Nanobody changes against Acidianus ubiquitin

The target is ubiquitin from Acidianus: MTKVILLGPLSQTFGFKEKEIQANTLFDIINAVDSGKHILIDGEKIRSGFIILIDGIDSRLYSNANIKQDSVISIIPVNHGG

The starting nanobody, numbered sequentially along its chain, is: QVQLQESGGGLVQPGGSLRLSCAASGRSFSIHHASWFRQAPGKEREFVAVALFIEGYEFYADSVQGRFTVSRDDAKNTVYLQMNSLKPEDTAVYYCAIGVRGDDKPKYPKWGQGTQVTVSA

Predicted structure:
Amino acid sequence: MTKVILLGPLSQTFGFKEKEIQANTLFDIINAVDSGKHILIDGEKIRSGFIILIDGIDSRLYSNANIKQDSVISIIPVNHGG
Amino acid sequence: QVQLQESGGGLVQPGGSLRLSCAASGRSFSIHHASWFRQAPGKEREFVAVALFIEGYEFYADSVQGRFTVSRDDAKNTVYLQMNSLKPEDTAVYYCAIGVRGDDKPKYPKWGQGTQVTVSA
Repeated sequence: MTKVILLGPLSQTFGFKEKEIQANTLFDIINAVDSGKHILIDGEKIRSGFIILIDGIDSRLYSNANIKQDSVISIIPVNHGG
Repeated sequence: QVQLQESGGGLVQPGGSLRLSCAASGRSFSIHHASWFRQAPGKEREFVAVALFIEGYEFYADSVQGRFTVSRDDAKNTVYLQMNSLKPEDTAVYYCAIGVRGDDKPKYPKWGQGTQVTVSA
């Protein structure tokens, strides 16, 4: 199970700070966390406005092959409000 | 073989400062981003900070905001975590991760061995 950590206001938005997800791809993991709320997912893609770290590394530098069962994924909102 | 090595931990009094280092062995390269996590005994690893050096974006956990700063020295292939106004609750093993540009599979361990920071009177 991959652990997903929600940072900043995301934990309050979703009602949890951490969740374990069983999935094989970054999209499927984020989609499972999003759970139909359309906060993280826009149709078939992950919304912009978030930094997603896979074991501390920006997901844009990683492929799905780098996600392990014991991986920790951190979701960080980039928006500054206002 | 390229390795990450955390250092700079130690014993410090509350209110003190420490500078942690995270060095990547190997050839000189541009550091794209760095992140820091920490783990206290009996607790799960928690996020501390991330810096996207190319984009100029930084984000810090609420518990360290305003006290900790991430920086880099590309000439030394090293990233730093400056920790000021340290508190006992900052006591933990600190881990780093560095992202560099390249098409190789990760050349670094997922996590290093970490460096111990102990804040006590």

All structures and binding effects here are inferred by computation rather than measured.

Here is what F59->H and A97->S do to the starting binder: they lower its predicted affinity. In CDR2, F59 lies against target L7 and I76, while histidine keeps only I76. In CDR3, A97 touches target G56 and I57, while serine keeps only G56. The pose also shifts. Polar side chains may suit these nonpolar contacts poorly. The starting binder stays the current lead, on which the next design is built.

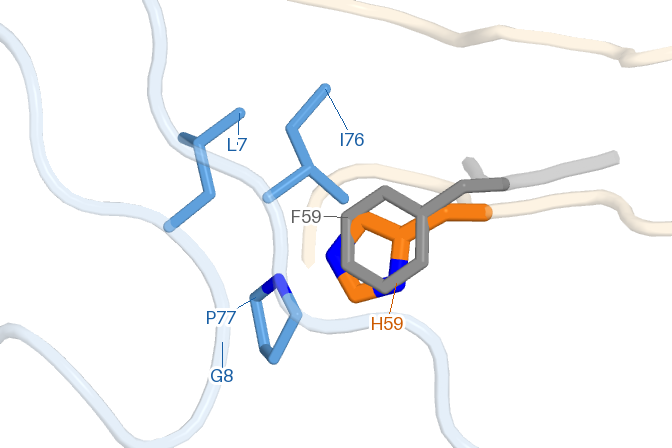
F59->H near target L7 and I76, with the old side chain gray, the new one orange and target residues blue. Throughout, dashed lines are the polar contacts of just the one model drawn; the text follows the consensus of the predictions, so the two can differ.

Introducing L52->Y is predicted to raise binding. This CDR2 leucine rests on target I51. Tyrosine keeps that contact and reaches target D58 with a hydrogen bond, so its ring and hydroxyl plausibly suit a spot where nonpolar and acidic surfaces meet. Elsewhere, binder R101 and K105 pick up contacts with target L61, and binder E55 loses its salt bridge to target R60. This design becomes the current lead.

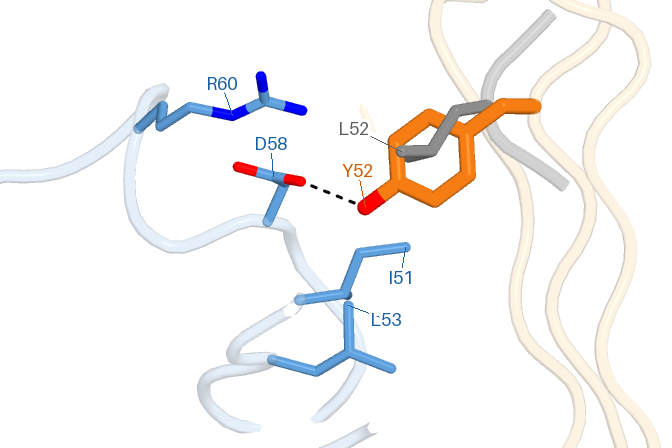
L52->Y beside target I51, L53, D58 and R60.

Bearing Y52->R, the binder is expected to bind far less strongly. Arginine still touches target I51 and trades the hydrogen bond with D58 for a salt bridge, but it also presses against the positively charged target R60. That repulsion may outweigh both the new bridge and the restored one between binder E55 and target R60. Y52 stays.

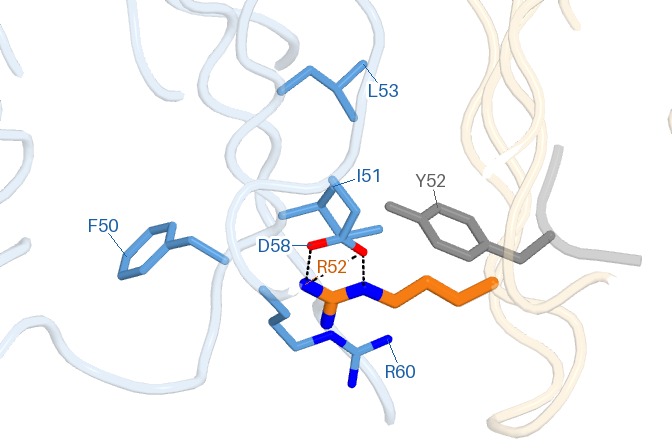
Y52->R among target I51, D58 and R60.

If V50->S and P109->I are introduced, the computed verdict is severe impairment. In the current lead, V50 in CDR2 sits on target L53, and P109 in CDR3 meets target I54, D55, I57 and Y62. The variant cannot be placed reliably, so its contacts are unknown. Losing either a nonpolar contact or proline's hold on the loop could be responsible. Both changes are dropped.

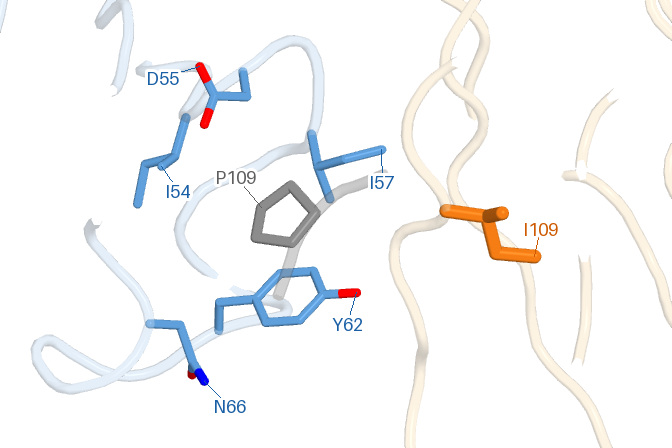
P109->I near target I54, D55, I57 and Y62, with the variant laid onto the earlier pose.

Together, F59->R and P109->F lower the modelled affinity. Arginine, like histidine before it, holds target I76 but gives up L7. Phenylalanine at 109 only grazes target I57, where proline had a broad footprint. Binder K110 gains a salt bridge to target D55, while binder R101 and K105 leave target L61. The lost packing may cost more than the bridge returns, and the current lead stands.

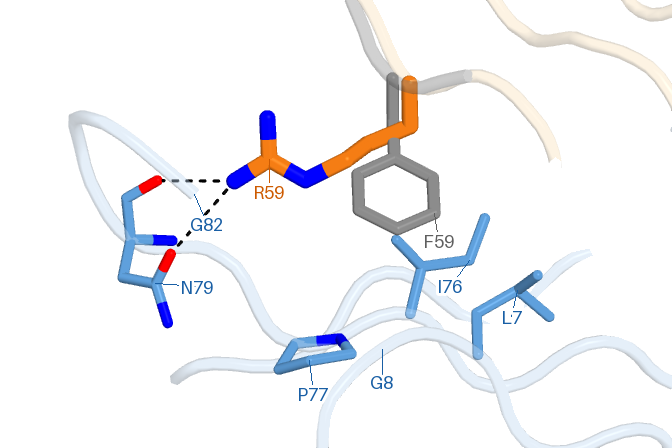
F59->R near target L7, G8 and I76.

Introducing K107->M and Y108->F is expected to strengthen binding. Before, K107 makes a backbone hydrogen bond with target N66, and Y108 lies against target N66 and K68. Afterward, M107 only brushes target I57, but F108 settles against target D55, I57 and Y62. Removing the hydroxyl may let the ring favor this largely nonpolar patch, although neither change is tested alone. Binder P106 now meets target I57, and framework F37 and R45 reach target D55 and the D70 backbone, respectively. Binder F47 leaves target L53, and binder R101 and K105 leave target L61. Both changes join Y52 in the current lead.

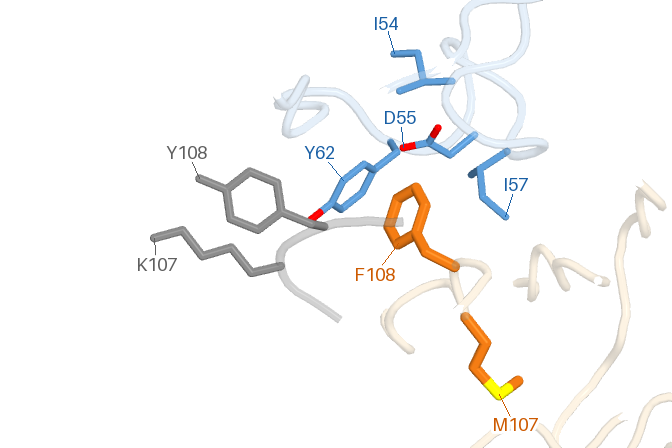
Y108->F and K107->M near target D55, I57 and Y62, with the old binder laid onto the new pose.

With V50->I, the binder is predicted to bind much less strongly. Both side chains touch target L53, and binder F47 even regains its contact there, so the contacts do not explain the drop. There may be too little room for an extra carbon. Valine is retained.

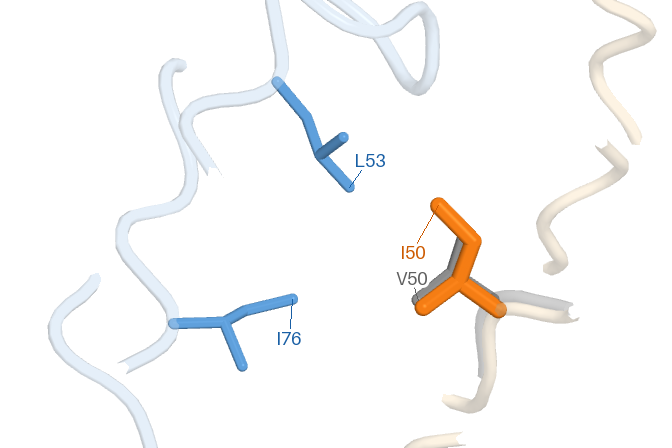
V50->I beside target L53 and I76.

If H33->N and V50->M are introduced, the prediction is a large loss of binding. H33 in CDR1 lies against target D58 and hydrogen bonds to its backbone, while V50 covers target L53. No dependable pose emerges for the variant. Methionine could crowd position 50, but losing histidine could matter as much. Neither change is kept.

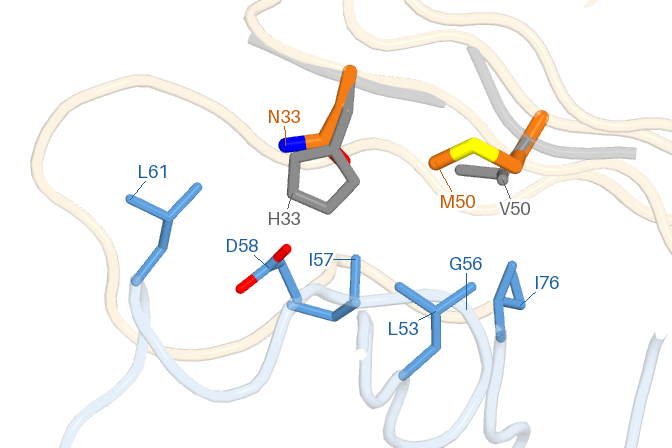
H33->N and V50->M near target L53 and D58, with the variant laid onto the earlier pose.

Here is what I98->V and F108->Y do: they reduce computed affinity. Position 98 in CDR3 only skims target I57 with either side chain. Tyrosine at 108 keeps target I57 but loses D55 and Y62, and binder P109 also leaves target D55. This fits the idea that the patch disfavors a hydroxyl, though the change at 98 may contribute. Both are discarded.

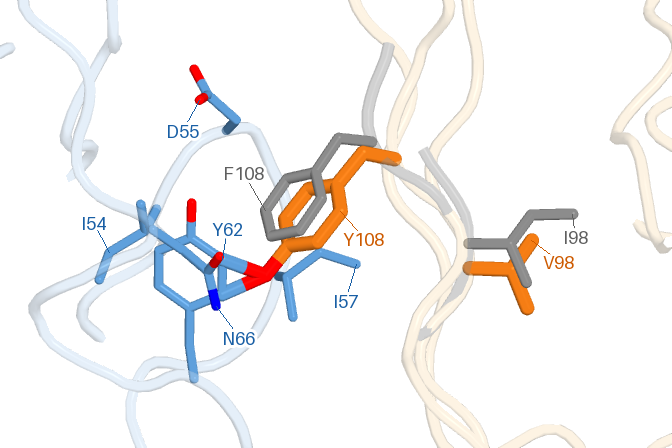
F108->Y and I98->V near target D55, I57 and Y62.

Introducing G99->F and M107->N weakens predicted binding. Both original CDR3 residues lightly touch target I57. Phenylalanine reaches target L61, whereas asparagine finds no lasting partner. In CDR2, binder F59 leaves target L7 and meets target I51, which binder Y57 gives up. That rearrangement may offset the added packing. The current lead is unchanged.

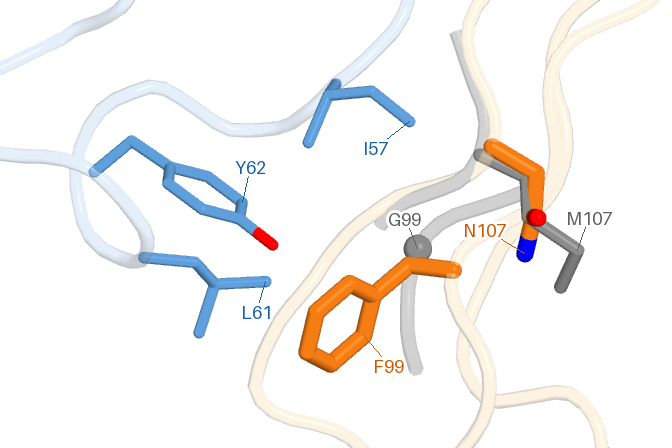
G99->F and M107->N near target I57, L61 and Y62.

Bearing P106->L, the binder is modelled as binding less strongly. This CDR3 proline rests on target I57, but leucine makes no stable contact. Binder A97 also loses target I57, and the framework contacts with target D55 through F37 and target D70 through R45 disappear. Proline may hold the loop in a shape that supports them, and it stays.

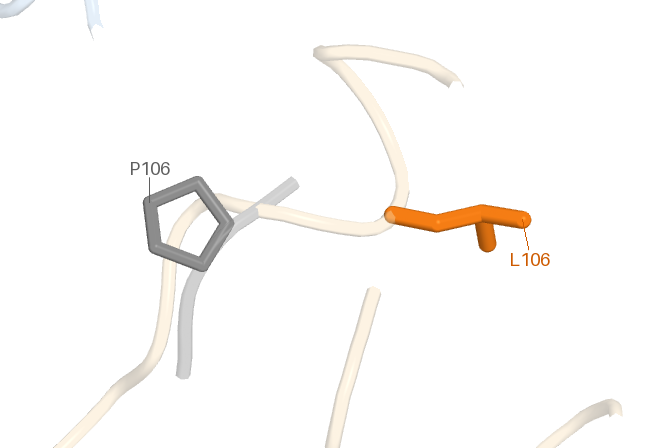
P106->L, with the old binder laid onto the new pose and no target residue close enough to draw.

If P106->V is introduced, the predicted verdict is impairment. Valine keeps proline's contact with target I57 and adds Y62, so lost contacts cannot account for the result. Taken with the leucine design, this suggests that proline matters for its constrained backbone. P106 is kept.

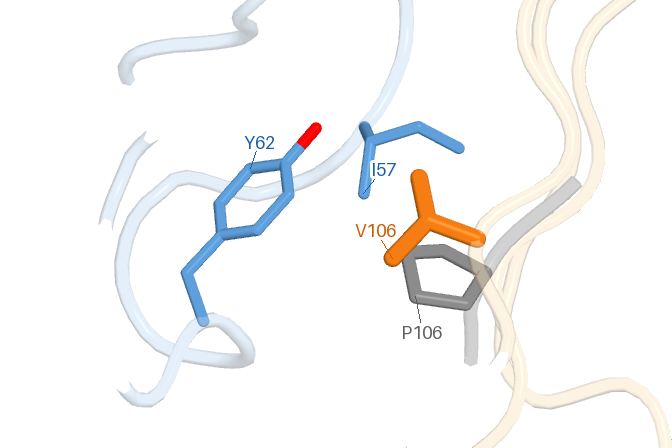
P106->V beside target I57 and Y62.

The pair G99->W and P109->L sharply lowers expected affinity. In the current lead, G99 grazes target I57 and P109 lies against target D55. The variant has no trustworthy pose. Replacing a glycine and a proline with bulkier residues could reshape CDR3, but their effects cannot be separated. Neither goes forward.

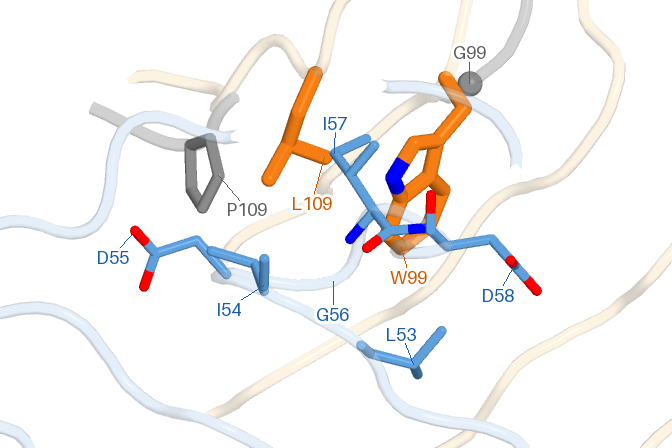
G99->W and P109->L near target D55 and I57, with the variant laid onto the earlier pose.

Introducing H33->V and A97->T is predicted to reduce binding greatly. The variant's placement is too uncertain to give contacts. Valine's side chain cannot replace histidine's hydrogen bond to the target D58 backbone, and threonine may be too large where alanine meets target G56 and I57. Both changes are set aside.

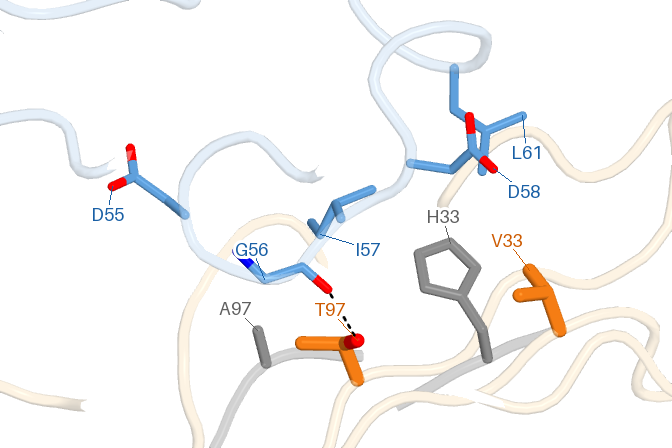
A97->T and H33->V near target G56, I57 and D58.

Carrying H33->S alone, the binder is expected to bind far more weakly. Again no reliable pose is found, but this time the loss traces to one position. Serine is probably too short both to lie against target D58 and to bond to its backbone as histidine does. H33 remains.

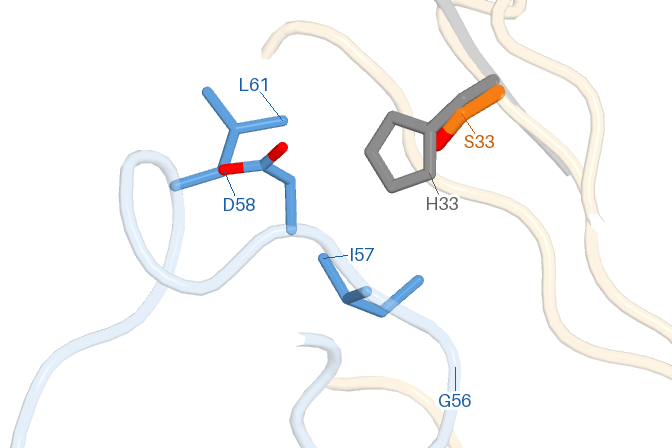
H33->S near target I57, D58 and L61.

If F59->Y and G99->P are introduced, computed binding declines. Tyrosine preserves the contacts with target L7 and I76 and adds a hydrogen bond to the target G8 backbone. Proline meets target I57 and L61, where glycine hardly touches I57. However, binder F37, R45 and P106 lose target D55, D70 and I57, respectively. The local gains seem to come at a greater cost elsewhere, and the current lead holds.

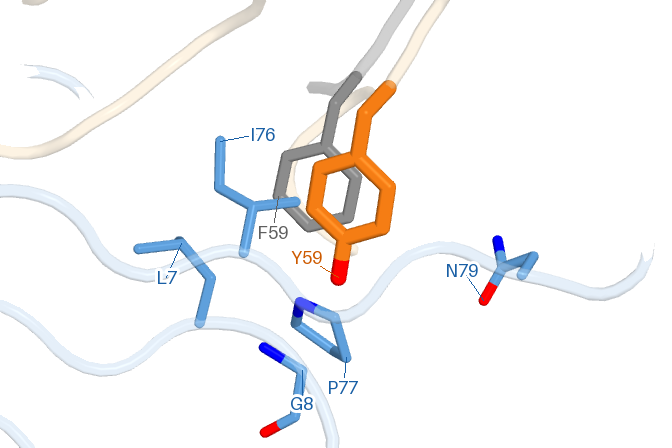
F59->Y beside target L7, G8 and I76.

Here is what H32->Y and F59->T do: they cut predicted affinity steeply. Tyrosine in CDR1 turns a glancing contact with target L61 into a firmer one. Threonine, however, loses target L7 and scarcely reaches I76. Uncovering this nonpolar pair is a plausible cause, though it is not isolated. Neither change is adopted.

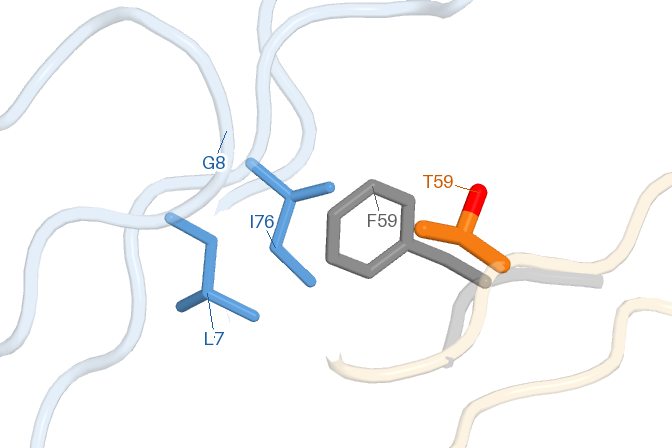
F59->T near target L7, G8 and I76.

Introducing A97->Y greatly lowers modelled binding. Alanine fits against target G56 and I57, whereas the much larger tyrosine touches only G56. Binder R45 loses its hydrogen bond to target D70, and binder P106 leaves target I57. The ring may prevent a close approach to this target loop. Alanine stays.

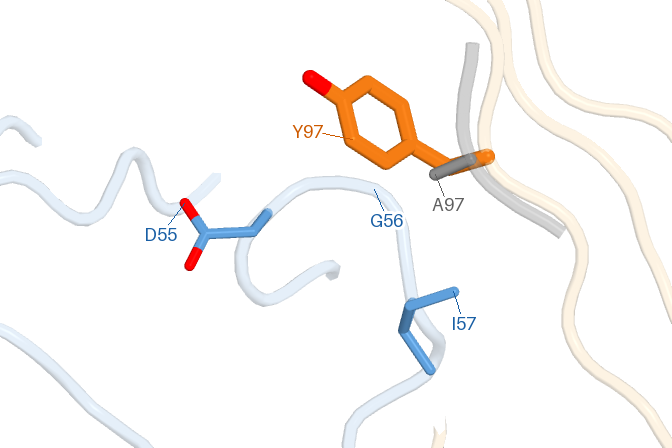
A97->Y beside target D55, G56 and I57.

Bearing I98->T, the binder is predicted to bind less strongly. Either residue only brushes target I57, so direct contact explains little. Binder F37 loses target D55, and binder E44 comes near the like-charged target E18, which suggests an indirect effect on how the binder sits. The change is dropped.

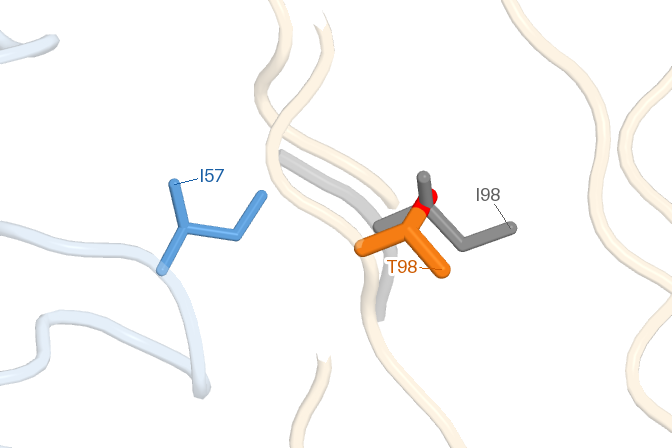
I98->T near target I57.

The best design overall carries L52->Y, K107->M and Y108->F. Its predicted binding is far better than that of the starting binder, and its interface is modelled with moderate confidence.

Its sequence is: QVQLQESGGGLVQPGGSLRLSCAASGRSFSIHHASWFRQAPGKEREFVAVAYFIEGYEFYADSVQGRFTVSRDDAKNTVYLQMNSLKPEDTAVYYCAIGVRGDDKPMFPKWGQGTQVTVSA

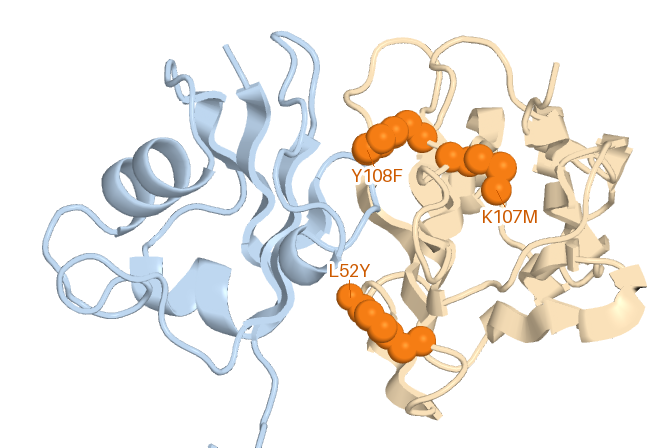
The whole final complex, with the target pale blue, the binder pale orange and the side chains changed by L52->Y, K107->M and Y108->F as orange spheres.

The predictions favor a binder that covers the target's nonpolar strand residues and fits closely around its loop from D55 to D58. On the strands, binder F47 and F59 put aromatic rings on target L7 and I76, binder Y57 meets target I51, and binder V50 offers target L53 a compact nonpolar side chain. At the loop, histidine at binder position 33 and tyrosine at 52 combine packing with hydrogen bonds to target D58. Small binder residues, S35 and A97, sit against target G56, with framework F37 and W111 against target D55. In CDR3, the favored arrangement has phenylalanine at 108 on target D55, I57 and Y62, alongside M107 and the prolines at 106 and 109.

The predictions disfavor arginine at binder position 52 beside target R60, even slightly more bulk at 50, a large ring at 97, and replacement of H33, I98 or P106. Designs that alter binder F59, G99 or P109 also fare worse, though always with a second change present. An added contact is not enough by itself, particularly when it disturbs the fit elsewhere.